# Side-chain replacements in a minibinder against DinB

The target is the damage-inducible protein DinB from Bacteroidota.

Target sequence: MPHKSFKQFEFEHWSNSLILDSLRLMSSPDERCLLLFSHLLSSHAMWLCRLKHTDMNCTLFQERTLDECALLMKANLEGWRKFLTVKTDHDLETDIEFMSAWEENPRKRTMRIEDAIIHLINHSSYHRGQIVARMKGHVAELPVSTYIMFASNLVAS

Starting binder sequence: MERISAEEFKKALEQYLDEMTPEDRALYEKLIEELENASEEEADAVEDRLLRLAVRIQQNVRNKSDYSPEEKKVILKAIDKLLRRHLGW

The two are predicted to dock like this:
Amino acid sequence: MPHKSFKQFEFEHWSNSLILDSLRLMSSPDERCLLLFSHLLSSHAMWLCRLKHTDMNCTLFQERTLDECALLMKANLEGWRKFLTVKTDHDLETDIEFMSAWEENPRKRTMRIEDAIIHLINHSSYHRGQIVARMKGHVAELPVSTYIMFASNLVAS
Amino acid sequence: MERISAEEFKKALEQYLDEMTPEDRALYEKLIEELENASEEEADAVEDRLLRLAVRIQQNVRNKSDYSPEEKKVILKAIDKLLRRHLGW
Repeated sequence: MPHKSFKQFEFEHWSNSLILDSLRLMSSPDERCLLLFSHLLSSHAMWLCRLKHTDMNCTLFQERTLDECALLMKANLEGWRKFLTVKTDHDLETDIEFMSAWEENPRKRTMRIEDAIIHLINHSSYHRGQIVARMKGHVAELPVSTYIMFASNLVAS
Repeated sequence: MERISAEEFKKALEQYLDEMTPEDRALYEKLIEELENASEEEADAVEDRLLRLAVRIQQNVRNKSDYSPEEKKVILKAIDKLLRRHLGW
């Protein structure tokens, strides 16, 4: 069984699936939406490579087709499942080093692995918000892809 | 917030101009001209196409095996700043 934090990546896959389906319904993909969707998927893959100490196999901003995004979504879900298998809470409290890519002159920083996971979920939600805002007026219904929809259940009467 | 200016875009790519493919160079020049002449309504669509070109170029630079890490850093610094500013991070 993967560590309980894998639920966050199940949410990511569910949420991204709704976004992907909506992007496929547009008569032509919005250039910015595709770049942003590709970007958030790259971030998941690159953090996984960083945590596994393997070479990066993509760039943070990368052109992808929607089909390539769908393949990366599957690869990310399985990769994070495998990574979180046999992880304890203590393992996720371990620091990871990274470079501050948001700065013009990147510097070395650390944070806990658990905080990198929180970052990924927040970062993806931020970019999905940008994507959904641009879909307005171009799809029949906007996807409702936020965590409360994923995690909540109706109460039976 | 602020749209990409033609000057900002030219500056972001100036270190790579001589290395662009003929196709990318032609698109670069076309998009600069379109941006300089765009109405307010046209500018958003031109900006999105500029950002896509910038993404393609940074992919090419990052994947180029004959560039040293130092050469990549010089070229990518301005491109990465452009992408972060206009797509978010």

All structures and binding outcomes described here are computed by a model, and none has been measured experimentally.

## R62Q

The starting design is the first template, meaning the best design so far, from which a variant is made and against which it is judged. Glutamine replaces Arg62, which rests against target Thr59 from the binder's third helix. The variant is predicted to bind more weakly and is set aside. The glutamine still touches Thr59, but binder Gln58 loses its hydrogen bond to the backbone of target Phe61. That bond or the missing positive charge may account for the decline.

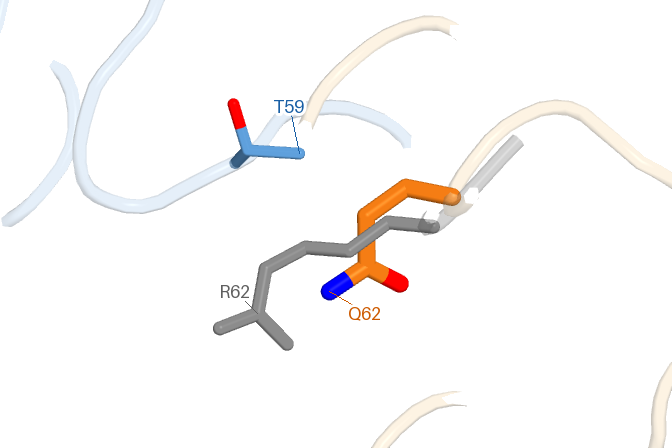
R62Q beside target Thr59, with the old side chain in gray, the new one in orange and the target in blue. Each close-up shows one of several predicted models, with close polar atoms joined by dashes; the text goes by what most predictions agree on, which may be fewer bonds.

## V55L/Q59M

Both replacements fall in helix 3. Val55 nestles among target Leu35, Phe61, Gln62 and Glu63, while Gln59 touches the last two and hydrogen-bonds to the Glu63 backbone. By the model, this variant is far less likely to bind. It has no reliable placement on the target. Leucine may crowd a snug site, and methionine lacks the hydrogen-bonding amide, but their effects cannot be separated.

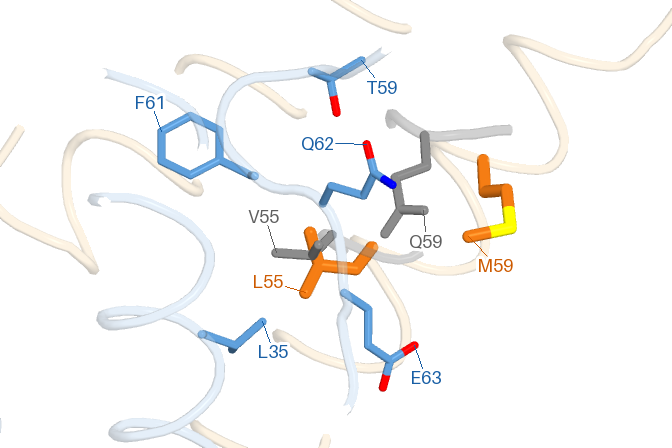
V55L/Q59M with target Leu35, Thr59, Phe61, Gln62 and Glu63.

## E47F

Phenylalanine replaces Glu47, a helix 3 residue that forms a salt bridge with target Arg32. Predicted affinity decreases sharply. The ring finds no lasting partner, binder Gln58 loses its hydrogen bonds to target Thr59 and Phe61, and binder Gln59 no longer packs against target Glu63. New packing by binder Arg84 and Trp89 apparently cannot offset these losses and the missing charge pair.

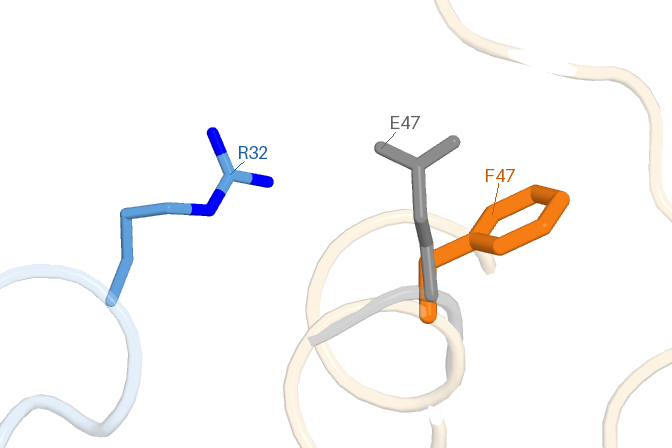
E47F next to target Arg32.

## H86E

In helix 4, His86 hydrogen-bonds through its backbone to target Arg32, and here it becomes glutamate. The replacement is predicted to boost binding, and the variant becomes the template. The backbone bond persists, while binder Gln58 gives up its hydrogen bond to target Thr59. No new contact explains the gain, although a negative charge near Arg32 is plausibly favorable.

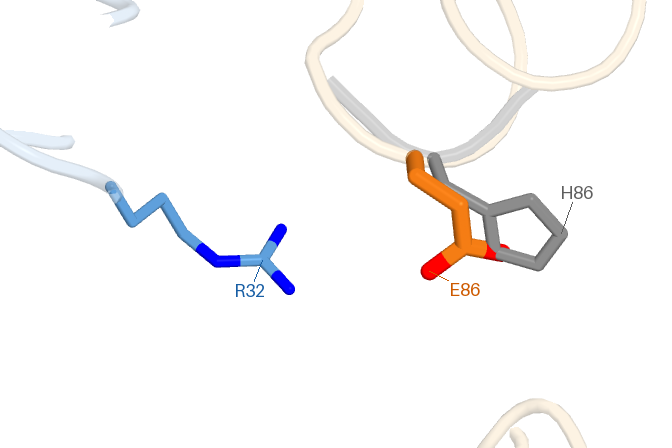
H86E next to target Arg32.

## Q59H/E86M

Histidine replaces binder Gln59, which lies against target Gln62 and Glu63 and bonds to the latter's backbone. Methionine replaces the newly adopted Glu86 beside target Arg32. Together they are predicted to destabilize the complex severely. His59 makes no persistent contact, whereas Met86 keeps the backbone bond. Binder Glu47 and Leu51 gain contacts, but Asp48 and Arg52 lose packing. Removing the amide at 59 and the charge at 86 may both contribute.

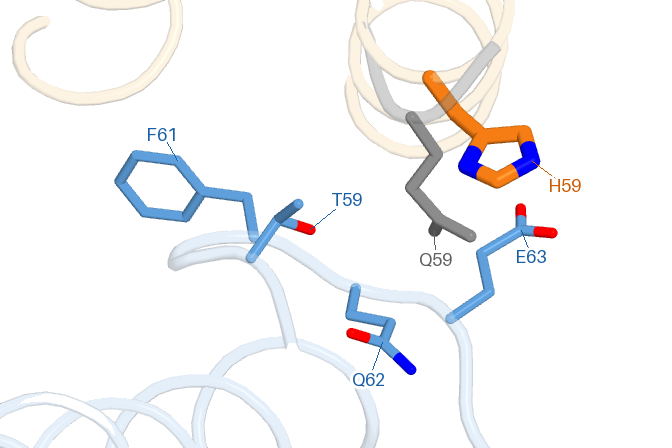
Q59H among target Thr59, Phe61, Gln62 and Glu63.

## D44E

Asp44 in helix 3, salt-bridged to target Arg134 in the template, is lengthened to glutamate. Predicted affinity is essentially unchanged, so the template keeps aspartate. Glu44 forms the same bridge, suggesting that the flexible arginine accommodates either length of acid.

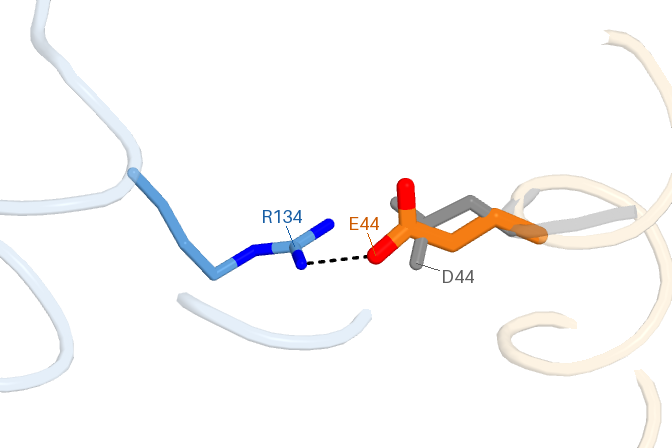
D44E with target Arg134.

## R52L/L87H

Arg52 in helix 3, which pairs with target Glu31 and Glu63 and touches Leu35, becomes leucine. Leu87 in helix 4, seated against target Arg32, Leu35, Leu36 and Phe61, becomes histidine. The model finds this variant much less likely to bind and cannot settle on a bound arrangement. Either replacement could be responsible, since one removes a charge between two acids and the other puts a polar ring on a largely hydrophobic patch.

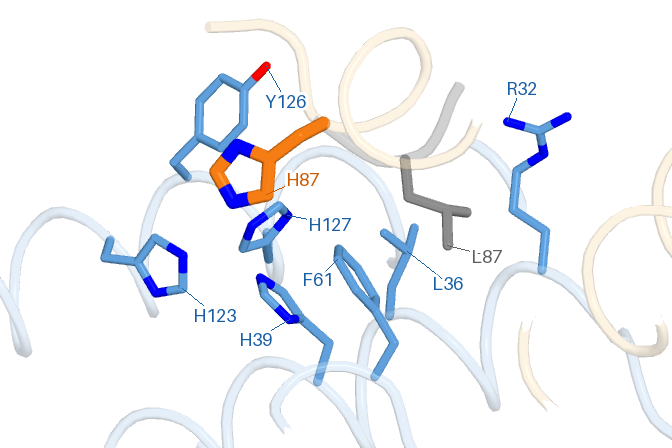
L87H, laid onto the template's pose, with target Arg32, Leu36, His39, Phe61, His123, Tyr126 and His127.

## R62D

Binder Arg62, in contact with target Thr59, now becomes aspartate. Binding is predicted to be far weaker. Asp62 still touches Thr59, so the contacts do not explain the result. Since neutral glutamine also costs something and the acid costs more, this position may prefer a positive charge.

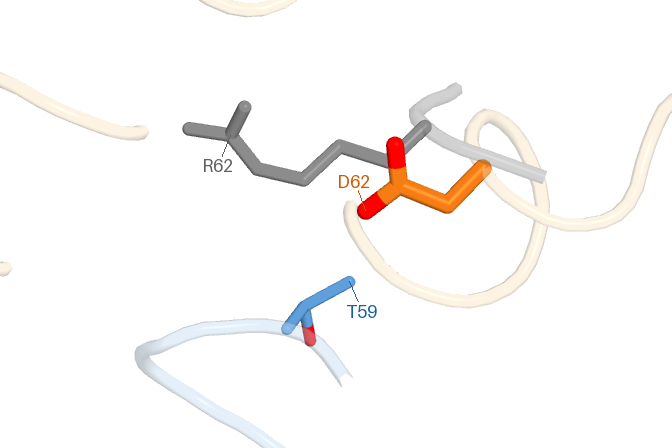
R62D beside target Thr59.

## D48A/G88P

Alanine replaces Asp48 of helix 3, which bridges to target Arg32 and Arg134 but lies near the like-charged Asp30. Proline replaces Gly88, a binder loop residue that only grazes target Phe61 and His127. The pair is predicted to diminish binding greatly. Ala48 touches target Glu31 and Arg32, and the Pro88 backbone bonds to target His39 and His127, but binder Gln58 and Glu86 lose hydrogen bonds. The cost could come from losing the polar group at 48, from stiffening the loop, or from both.

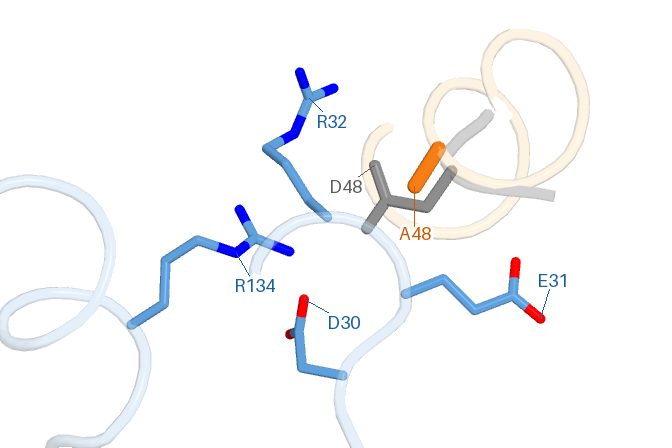
D48A with target Asp30, Glu31, Arg32 and Arg134.

## D44W/E86Q

Binder Asp44, the partner of target Arg134, becomes tryptophan, and binder Glu86, backbone-bonded to target Arg32, becomes glutamine. A large decrease in predicted affinity follows. Trp44 has no stable contact, while Gln86 retains the backbone bond. The binder's backbone gains bonds to target Tyr126 and Gln130, but its Gln58 and Gln59 lose theirs. Removing two acids near target arginines probably weakens electrostatic attraction, though the share of each is unknown.

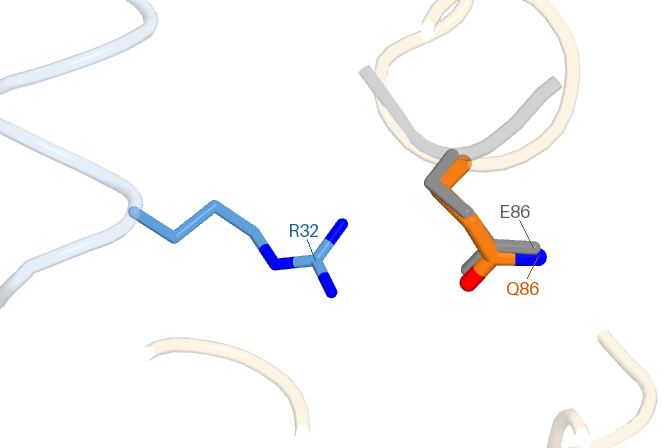
E86Q next to target Arg32.

## L51F/E86D

Leu51 in helix 3, which lightly brushes target Arg32 and Leu35, is enlarged to phenylalanine, while binder Glu86, also beside Arg32, is shortened to aspartate. The variant is far less likely to bind, according to the model, and its position on the target is uncertain. The ring may not fit, or the shorter acid may hold its charge less usefully.

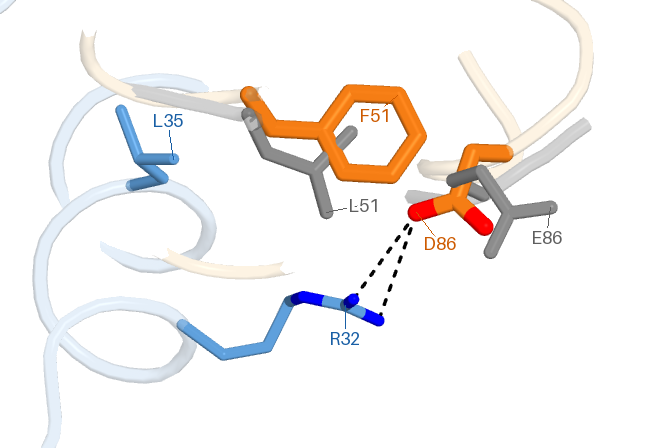
L51F/E86D with target Arg32 and Leu35.

## L83F

Leu83 in helix 4 leans on target Phe61 and is replaced by phenylalanine. This single replacement is predicted to destabilize the complex greatly, and no dependable bound structure emerges. Although aromatic rings can stack, the space beside Phe61 seems to suit a branched leucine better than a larger, rigid ring.

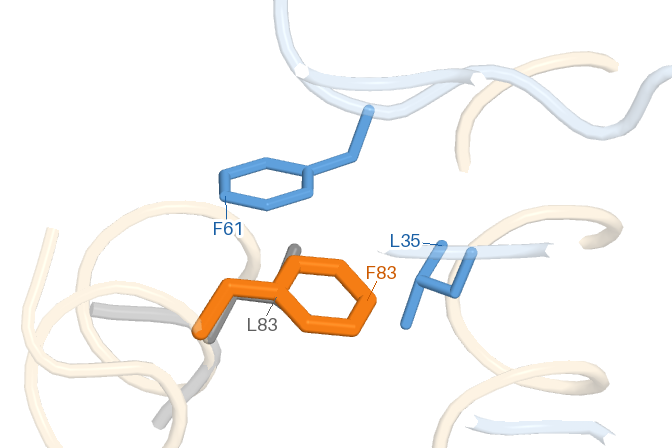
L83F with target Leu35 and Phe61.

## Q59R/L87V

Arginine replaces binder Gln59, the neighbor of target Gln62 and Glu63. Valine replaces binder Leu87 on the patch formed by target Arg32, Leu35, Leu36 and Phe61. Predicted affinity decreases steeply, and the model cannot place the binder with confidence. Valine has less reach than leucine and is less suited to a helix, while arginine may not reproduce the glutamine's bond to the target backbone. Neither explanation is isolated here.

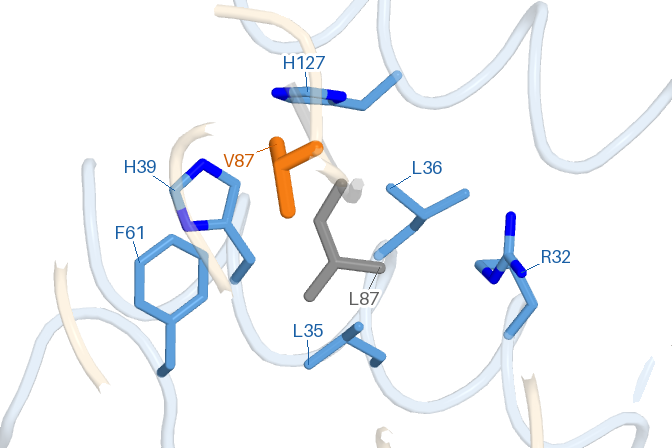
L87V with target Arg32, Leu35, Leu36, His39, Phe61 and His127.

## R62N/R84Q

Two binder arginines become amides. Arg62 touches target Thr59, and Arg84 in helix 4 lies on target Trp102 and hydrogen-bonds to the backbones of Ala101 and Trp102. The variant is predicted to bind more weakly. Both new residues preserve the packing, but the hydrogen bonds from position 84 disappear. Their loss, or the reduced positive charge, seems to outweigh new contacts with target Pro106 and Gln130.

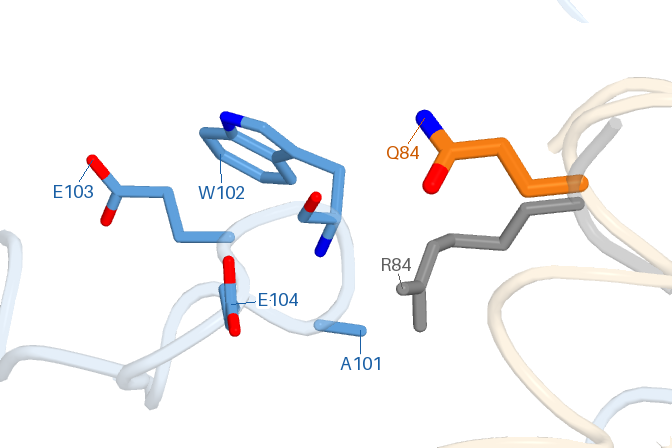
R84Q with target Ala101, Trp102, Glu103 and Glu104.

## D48N/Q58Y

In helix 3, asparagine replaces Asp48, which pairs with target Arg32 and Arg134 close to Asp30. Tyrosine replaces Gln58, which bonds to the backbone of target Phe61. This variant is predicted to bind more tightly and becomes the template, retaining H86E.

Asn48 gives up the salt bridges but packs against and hydrogen-bonds to Arg32, presumably without repulsion from Asp30. Tyr58 trades the backbone bond for packing against target Thr59 and Phe61, which may bury more surface. Binder Glu86 now forms a salt bridge with Arg32, and binder Arg84 reaches Phe61. Neither replacement can be credited alone.

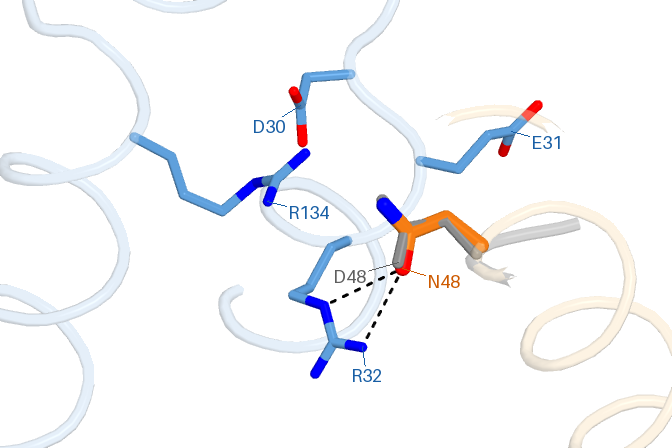
D48N with target Asp30, Glu31, Arg32 and Arg134.

## D44P/N48I

Proline replaces binder Asp44, which pairs with target Arg134, and isoleucine replaces binder Asn48, which hydrogen-bonds to target Arg32. The combination is predicted to diminish binding substantially. Pro44 holds no steady contact, Ile48 merely rests against target Glu31 and Arg32, and binder Arg52 loses touch with target Leu35. Nonpolar residues probably match this charged surface poorly, and proline may also disturb helix 3.

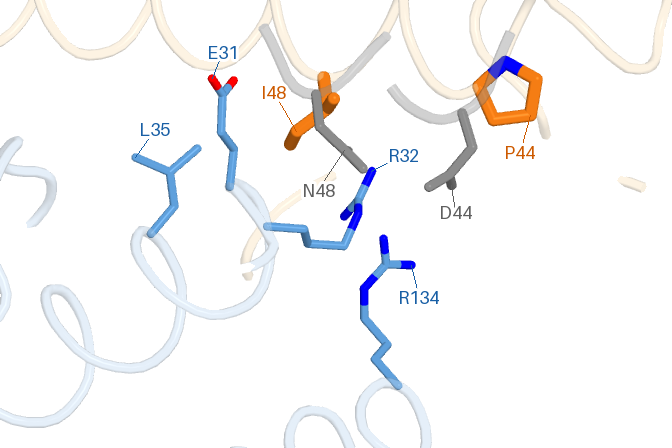
D44P/N48I with target Glu31, Arg32, Leu35 and Arg134.

## Y58F/L87K

Binder Tyr58, lying on target Thr59 and Phe61, becomes phenylalanine, and binder Leu87, against target Leu35, Leu36 and Phe61, becomes lysine. By the model, binding is much less likely, and no well-defined complex results. A charge on the hydrophobic patch is the more plausible cause, although the loss of the tyrosine hydroxyl is not tested separately.

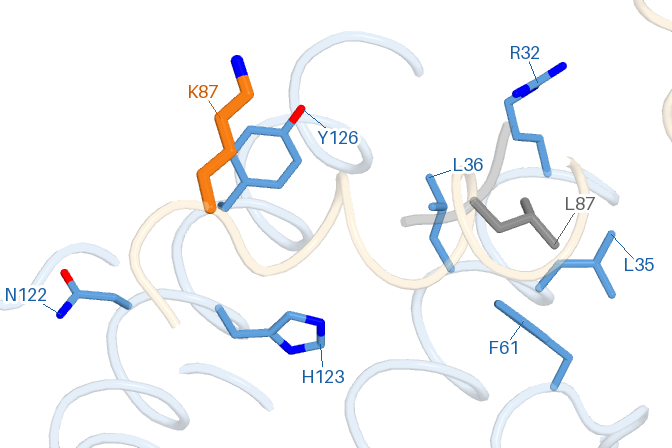
L87K, laid onto the template's pose, with target Arg32, Leu35, Leu36, Phe61, Asn122, His123 and Tyr126.

## D48N/Q58Y/H86E and the preferences of DinB

The best design overall carries D48N/Q58Y/H86E. It is predicted to bind far more tightly than the starting design, and its interface is modelled with confidence.

Final binder sequence: MERISAEEFKKALEQYLDEMTPEDRALYEKLIEELENASEEEADAVENRLLRLAVRIYQNVRNKSDYSPEEKKVILKAIDKLLRRELGW

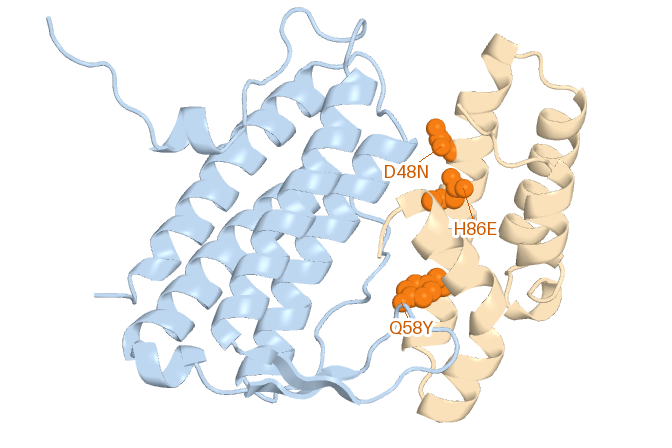
The whole final complex, with the target in pale blue, the binder in pale orange and the side chains of D48N/Q58Y/H86E as orange spheres.

The predictions favor a closely fitted hydrophobic center, with binder Val55, Leu83 and Leu87 covering the patch of target Leu35, Leu36 and Phe61, and binder Tyr58 lying against target Thr59 and Phe61. Every variant that alters position 51, 55, 83 or 87 loses a reliable bound structure, although only L83F is tested alone. Added bulk here, or a shorter or polar residue at 87, is best avoided.

Around this center, the predictions favor polar side chains matched to the local charge. Target Arg32 and Arg134 are best met by either acid at binder position 44, glutamate at 47 and 86, and, at least alongside Tyr58, a neutral asparagine at 48. Target Glu31 and Glu63 are met by binder Arg52, with binder Arg56 and Gln59 also engaging Glu63, while binder Lys77 pairs with target Glu104. Arginine is favored at binder position 62 and, less certainly, at 84. The model disfavors an acid at 62, and it disfavors every tested variant that trades one of these polar residues for a hydrophobic one.